Biochemist: The target is ribosomal silencing factor RsfS from Cytophagia: MKEKNQLVNSKKLSNIIAKSMKDKKAKEVSIINLEKIKNSICDYFVICSGNSGIQIDSIAENIEKKVFENTNEKPWKKEGEFNKEWLILDFVNVVAHIFLKEKRYHYNLDKLWGDGNNIIEK

The starting nanobody, numbered sequentially along its chain, is: QVQLQESGGGLVQPGGSLRLSCAASGSILNALILGWYRQDPGKGRELVALISSVGGTNYAGSVKGRFTISRDNAKNTVYLEMSSLKPEDTAVYYCNAVKSISRYSVGEFWGQGTQVTVSS

Predicted complex (target, then binder):
Amino acid sequence: MKEKNQLVNSKKLSNIIAKSMKDKKAKEVSIINLEKIKNSICDYFVICSGNSGIQIDSIAENIEKKVFENTNEKPWKKEGEFNKEWLILDFVNVVAHIFLKEKRYHYNLDKLWGDGNNIIEK
Amino acid sequence: QVQLQESGGGLVQPGGSLRLSCAASGSILNALILGWYRQDPGKGRELVALISSVGGTNYAGSVKGRFTISRDNAKNTVYLEMSSLKPEDTAVYYCNAVKSISRYSVGEFWGQGTQVTVSS
């Protein structure tokens, strides 16, 4: 209840996140629409790749900043950054995933979470 | 915490079939990625198959068309259906889950493995 009442449109939020990723030179930025998936944990994934742990942190910080500026949602704390190869920022109905490129390649995420019709490449 | 337990391994003749199961102690409904890996003695683990939260799959080239990964969320179980088995498929097979452990991180969980041996 609380989280739904505080949310901007999930599609709009996903686009803000994707733009924030591109601002920091993230690669392979994709938005995956999960709205029609039964029992999905959220409405959208926004996925990108970075070249280093330092860039991944910079991308994450920019996402937090831009989301707050555009939606007035409070910044999330970055607790539990145990592996700088895959970082998640959870905005409830939209979840950002920031991967080191090699880790993303291992999983081939667009194939795993997309079906070719629900992926928007940016 | 998620605990994974594989079963269904064994000895089978070339051309045979096996079904591996992986029981999870918690819900796999929110797992981001579930998978099967395998390992020969003295070598690293190699990917066999992955399945996502939305049902998408990915297979190693060496098993494509012969192996099928699936999930049963109600039973919290992941399966690997193996057919047309070859001696080169002999390995310890491990179940793997990648799951959100907090709103900022993922955890990776492994089972203890089940032996599959393909020989005449």
């Amino acid at each position: 209840m609380k989280e739904k009442n505080q949310l901007v449109n999930s599609k709009k939020l996903s686009n803000i996140i994707a733009k924030s990723m591109k601002d920091k030179k993230a690669k392979e930025v994709s938005i995956i629409n999960l709205e029609k998936i039964k029992n999905s944990i959220c409405d959208y994934f926004v996925i990108c790749s970075g070249n280093s742990g330092i860039q991944i942190d910079s991308i994450a910080e920019n996402i937090e900043k831009k989301v707050f500026e555009n939606t007035n949602e409070k910044p999330w704390k970055k607790e539990g950054e145990f592996n700088k190869e895959w970082l998640i920022l959870d905005f409830v109905n939209v979840v950002a995933h920031i991967f080191l490129k090699e880790k993303r390649y291992h999983y081939n995420l667009d194939k795993l979470w997309g079906d070719g019709n629900n992926i928007i490449e940016k | 915490q998620v605990q994974l337990q594989e079963s269904g391994g064994g000895l089978v003749q070339p051309g045979g079939s096996l079904r591996l199961s992986c029981a999870a102690s918690g819900s796999i409904l929110n797992a981001l990625i579930l998978g099967w890996y395998r390992q020969d003695p003295g070598k690293g683990r190699e990917l066999v198959a992955l399945i996502s939260s939305v049902g998408g799959t990915n297979y190693a080239g060496s098993v494509k068309g012969r192996f099928t990964i699936s999930r049963d969320n109600a039973k919290n179980t992941v399966y690997l259906e193996m057919s047309s088995l070859k001696p080169e498929d002999t390995a310890v097979y491990y179940c793997n889950a990648v799951k959100s452990i907090s709103r900022y991180s993922v955890g990776e969980f492994w089972g203890q493995g089940t032996q599959v041996t393909v020989s005449s």

Structural biologist: All structures and binding outcomes here are computed predictions, not measurements.

Biochemist: What does Asn30Arg + Ser52Tyr + Tyr104Phe do to the nanobody?

Structural biologist: Predicted affinity decreases. In the parent sequence, CDR2 Ser52 hydrogen-bonds to the backbone of target Leu112, and CDR3 Tyr104 to that of target Lys77. A tyrosine may not fit the serine's niche, but the mutant has no reliable pose to check.

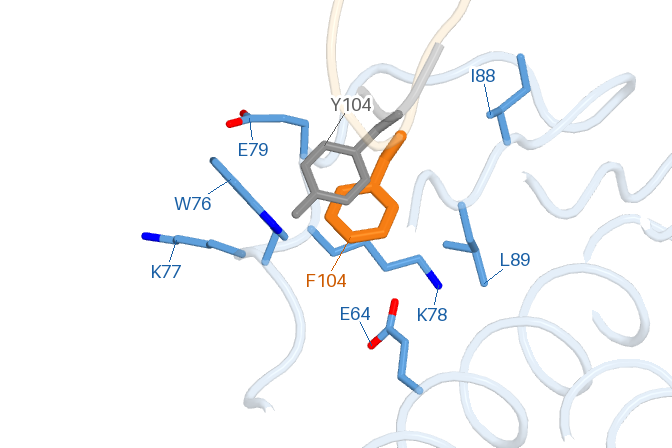
Tyr104Phe, with the old side chain gray and the new one orange, near target Trp76, Lys77 and Lys78 in blue. These views use one predicted model apiece and draw its polar contacts as dashes; only those that persist from model to model count as bonds in the text.

Biochemist: And Leu50Glu + Ser52His + Ser53Tyr?

Structural biologist: That is predicted to impair binding, with no dependable pose. Binder Leu50 normally rests against target Tyr107 and Leu112, where burying a charge could be costly, though the other mutations may also contribute.

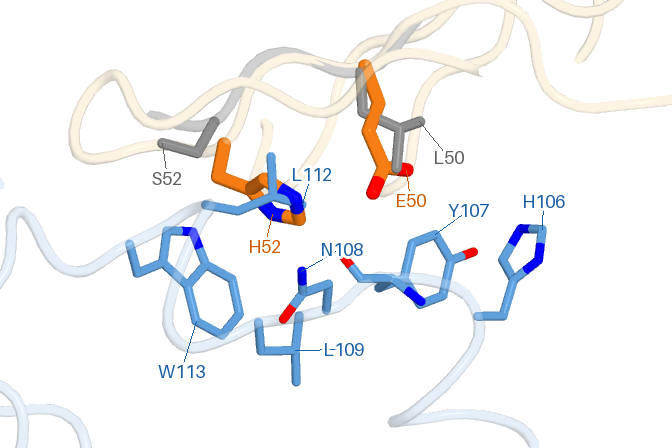
Ser52His and Leu50Glu overlaid on the parent pose, near target Tyr107, Leu112 and Trp113.

Biochemist: What about Leu32Phe + Ser53Pro + Tyr104Met?

Structural biologist: Predicted affinity falls, and the pose is uncertain. CDR1 Leu32 originally contacts target Trp86, His97 and Trp113. Changing it, removing the ring at 104 or constraining CDR2 with proline could each matter.

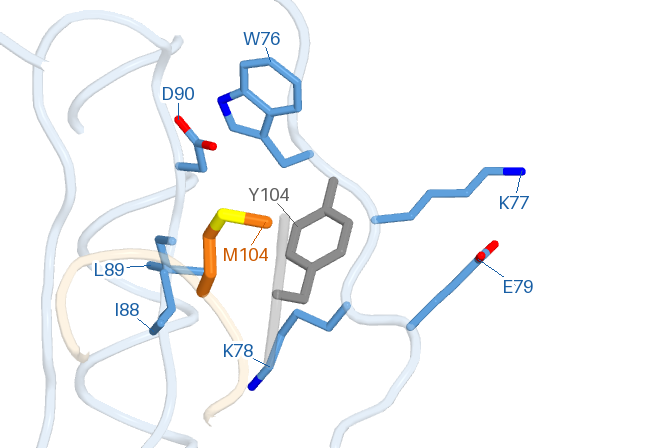
Tyr104Met overlaid on the parent pose, near target Trp76, Lys78 and Leu89.

Biochemist: How does Asn58Thr fare alone?

Structural biologist: Predicted affinity is about unchanged, so the parent sequence stays. CDR2 Asn58 only grazes the target, while threonine settles against target Lys111 and Leu112 without evident benefit.

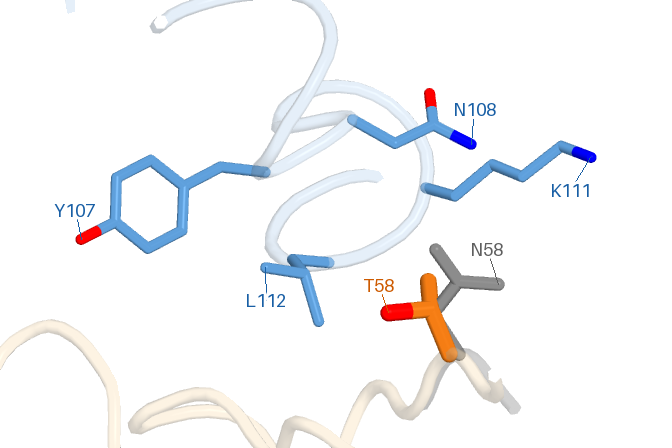
Asn58Thr beside target Lys111 and Leu112.

Biochemist: And Leu32Phe + Ile101Val?

Structural biologist: Predicted affinity increases, and this becomes the parent sequence. Binder Phe32 keeps contact with target Trp86, whereas position 101 in CDR3 has no stable contact before or after. Aromatic packing may help, but leucine's contacts with target His97 and Trp113 disappear, so the gain isn't clearly explained.

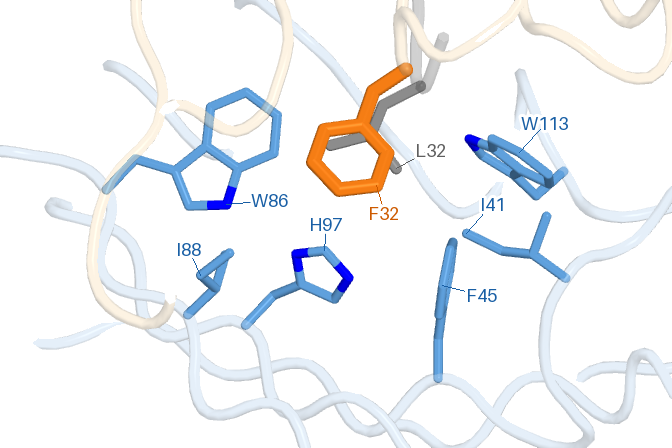
Leu32Phe among target Phe45, Trp86, His97 and Trp113.

Biochemist: What follows from Phe32His + Arg103Leu + Tyr104Phe?

Structural biologist: A large decrease in predicted affinity. Binder residue 32 trades target Trp86 for Trp113. In CDR3, residues 103 and 104 release target Trp76 and their hydrogen bonds to the Asp90 and Ile88 backbones, while binder Val106 leaves target Trp86. The loop seems to disengage, though no single mutation can be blamed.

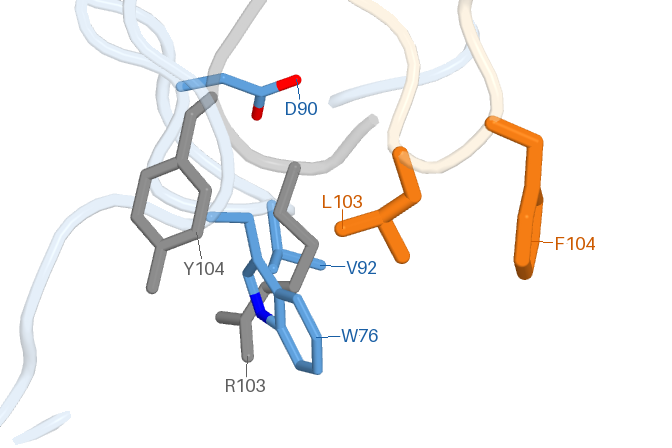
Tyr104Phe and Arg103Leu, with the old binder overlaid on the new pose, near target Trp76 and Asp90.

Biochemist: What does Val54Ile do?

Structural biologist: It is predicted to improve binding and is carried forward. This CDR2 residue still touches target Ile37 and Trp113, and the extra carbon probably fills that hydrophobic patch better. Elsewhere, binder Phe32 gains target Ile41, binder Ile33 gains target Leu109, and binder Asn58 hydrogen-bonds to target Lys111.

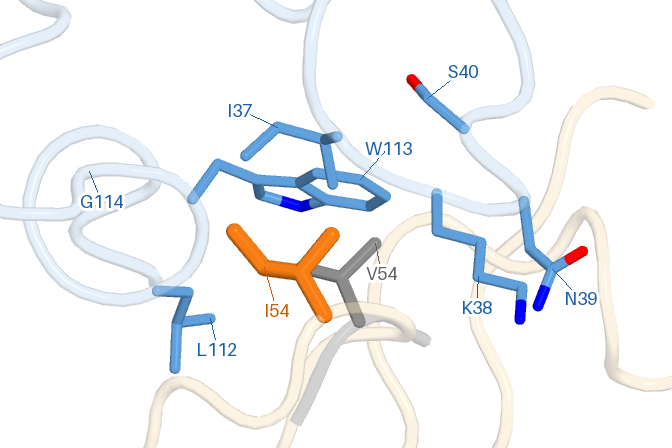
Val54Ile beside target Ile37 and Trp113.

Biochemist: How about Leu50Phe + Ser105Pro?

Structural biologist: Predicted affinity drops sharply, and no trustworthy pose emerges. Binder Ser105 only brushes target Ile88, but its neighbour Tyr104 pairs with that residue's backbone. Proline might distort this pairing, although its effect can't be separated from that of the new ring at 50.

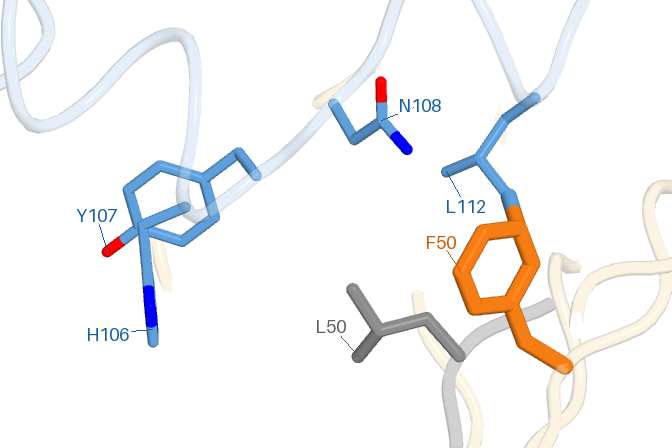
Leu50Phe near target His106, Tyr107 and Leu112.

Biochemist: And Tyr104Asn + Ser105Gly?

Structural biologist: The pair is predicted to impair binding severely. In the parent sequence, Tyr104 lies against target Glu64, Trp76, Lys78 and Leu89. Asparagine instead touches target Phe82 and bonds to the Lys77 backbone, and CDR3 loses its backbone pairing with target Ile88 and Asp90. A missing ring and a flexible glycine plausibly loosen the loop.

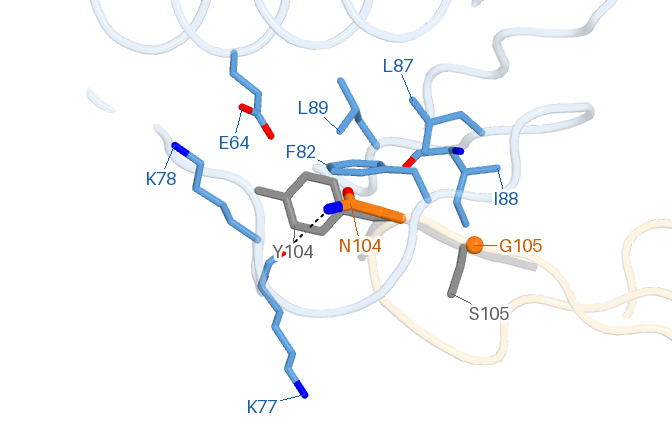
Tyr104Asn and Ser105Gly near target Lys77, Phe82 and Ile88.

Biochemist: What happens with Ile54Leu + Tyr104His + Ser105Asp?

Structural biologist: Predicted affinity decreases greatly. Binder Leu54 keeps the same partners. His104 stays by target Trp76 but loses the backbone pairing with Ile88, while binder Asp105 sits near target Glu79, where like charges may repel.

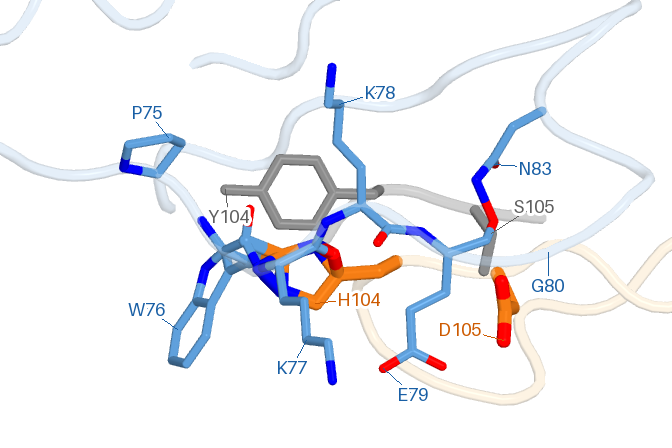
Tyr104His and Ser105Asp near target Trp76, Lys77 and Glu79.

Biochemist: And Leu29Lys + Ile54Phe + Arg103Lys?

Structural biologist: This mutant has lower predicted affinity, which the contacts don't readily explain. Binder residue 29 remains peripheral, and Lys103 preserves arginine's contacts with target Trp76 and Asp90. Binder Phe54 retains target Ile37 and Trp113 and adds Asp115.

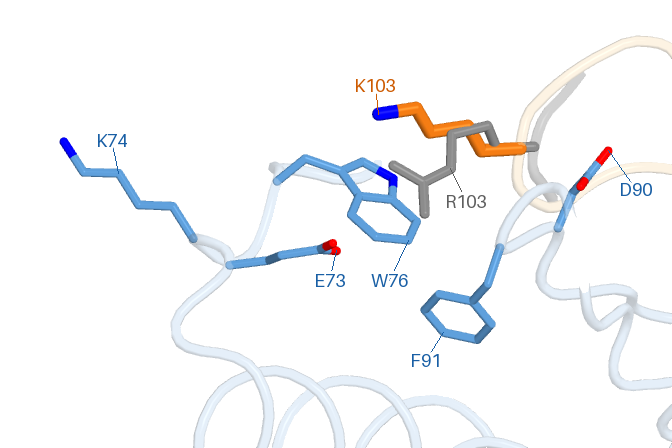
Arg103Lys beside target Trp76 and Asp90.

Biochemist: What about Ile54Gln + Ser105Gly?

Structural biologist: Predicted affinity falls steeply. Glutamine still reaches target Ile37 and Trp113, but a polar amide probably suits them poorly. Binder Phe32 loses target Phe45, and binder Arg103 loses its backbone bond to target Asp90, perhaps because glycine loosens CDR3.

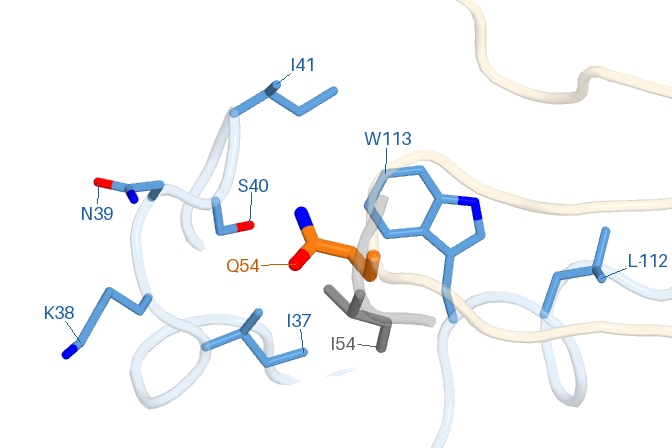
Ile54Gln beside target Ile37 and Trp113.

Biochemist: How does Gly56Ala + Val98Arg + Ser105Glu compare?

Structural biologist: It is predicted to impair binding greatly. Binder Val98 is a compact partner for target Trp86, while arginine also reaches target Tyr107. The pose shifts and binder Glu108 loses its hydrogen bond to that tyrosine, possibly through crowding, though the other mutations may share responsibility.

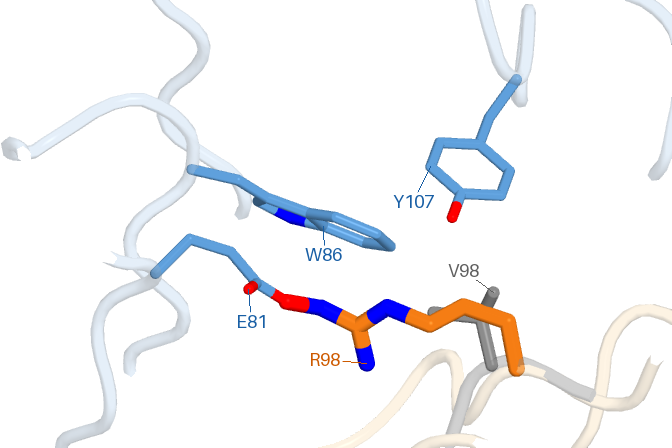
Val98Arg near target Trp86 and Tyr107.

Biochemist: And Ser52Ala + Gly56Asp + Ser102Asn?

Structural biologist: Predicted affinity is far lower, with no convincing pose. Alanine lacks the hydroxyl that bonds to the backbone of target Leu112, and aspartate would put a charge near that same leucine. Either could hurt.

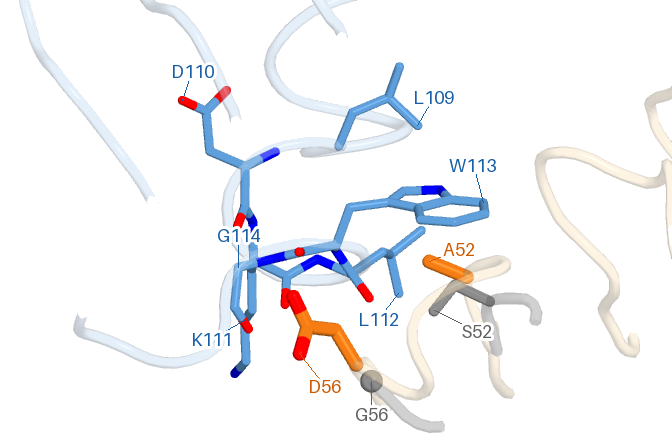
Ser52Ala and Gly56Asp overlaid on the parent pose, near target Lys111, Leu112 and Trp113.

Biochemist: What does Leu50Trp do alone?

Structural biologist: It causes a large drop in predicted affinity. Tryptophan adds target His106 to leucine's partners, but binder Ser52 comes off target Trp113, and binder Asn58 and Glu108 lose their hydrogen bonds to target Lys111 and Tyr107. The indole seems too bulky for its surroundings.

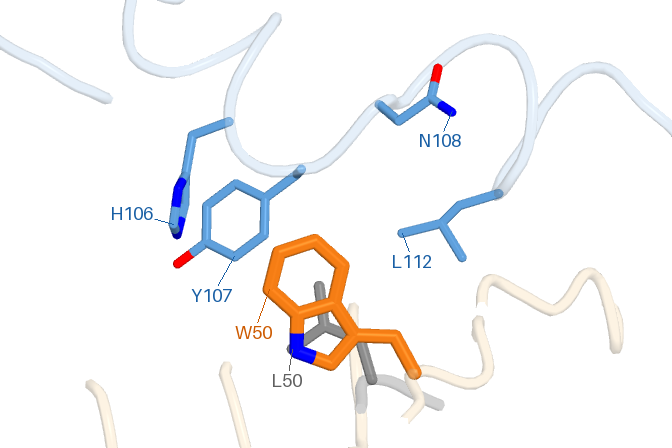
Leu50Trp near target His106, Tyr107 and Leu112.

Biochemist: And Leu50Phe + Asn58Leu + Tyr104Phe?

Structural biologist: Predicted affinity increases, and all three are kept. Binder Phe50 reaches target His106 as well as Tyr107 and Leu112, with less bulk than tryptophan. Binder Leu58 gives up a hydrogen bond but lies against target Asn108 and Lys111. Binder Phe104 loses its bond to target Glu64 yet keeps Trp76, Lys78 and the Ile88 backbone pairing. Both phenylalanines also appear in losing mutants, so context seems to matter, and no mutation earns sole credit.

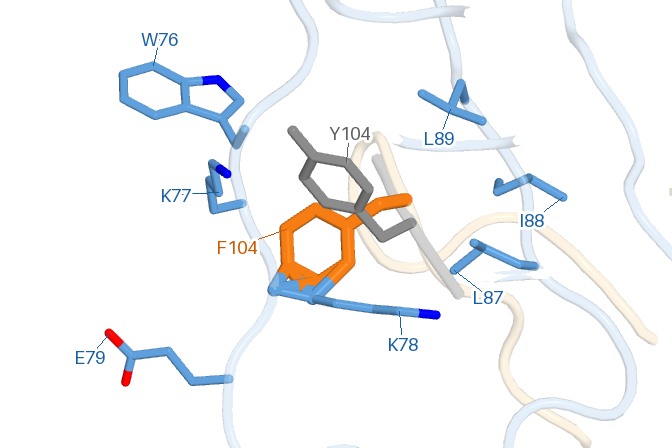
Tyr104Phe near target Trp76, Lys77, Lys78 and Ile88.

Biochemist: Which design comes out best overall?

Structural biologist: The one carrying Leu32Phe + Leu50Phe + Val54Ile + Asn58Leu + Ile101Val + Tyr104Phe. Its interface is modelled confidently, and its predicted binding is far better than at the start. Its sequence is: QVQLQESGGGLVQPGGSLRLSCAASGSILNAFILGWYRQDPGKGRELVAFISSIGGTLYAGSVKGRFTISRDNAKNTVYLEMSSLKPEDTAVYYCNAVKSVSRFSVGEFWGQGTQVTVSS

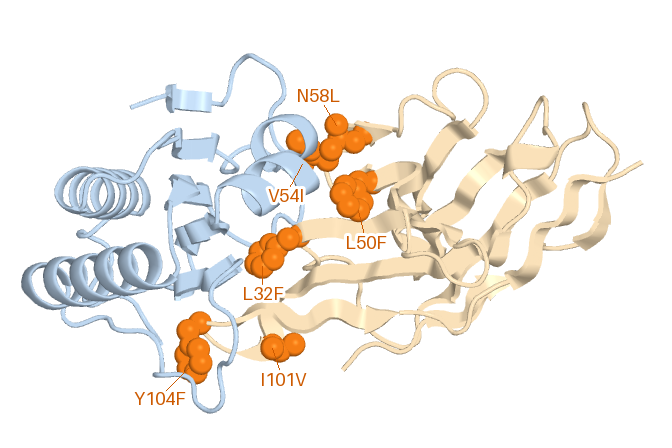
The final complex, with the target pale blue, the binder pale orange and side chains that differ from the start as orange spheres.

Biochemist: So what does this target want from a binder?

Structural biologist: The predictions favor well-fitted hydrophobic side chains. The clearest case is binder Ile54 against target Ile37 and Trp113. Favored in combinations are binder Phe32 among target Ile41, Phe45 and Trp86, binder Phe50 against target His106, Tyr107 and Leu112, and binder Leu58 by target Lys111.

They also favor keeping the binder's small, hydrogen-bonding Ser52 and compact Val98. In CDR3, Arg103 and a phenylalanine or tyrosine at 104 cover target Trp76 while pairing with the backbone of target Asp90 and Ile88.

They disfavor tryptophan at binder position 50. Less certainly, since these come only in combined mutants, they argue against charge at 50, 56 or 98, a polar residue at 54, and proline, glycine or an acid at 105.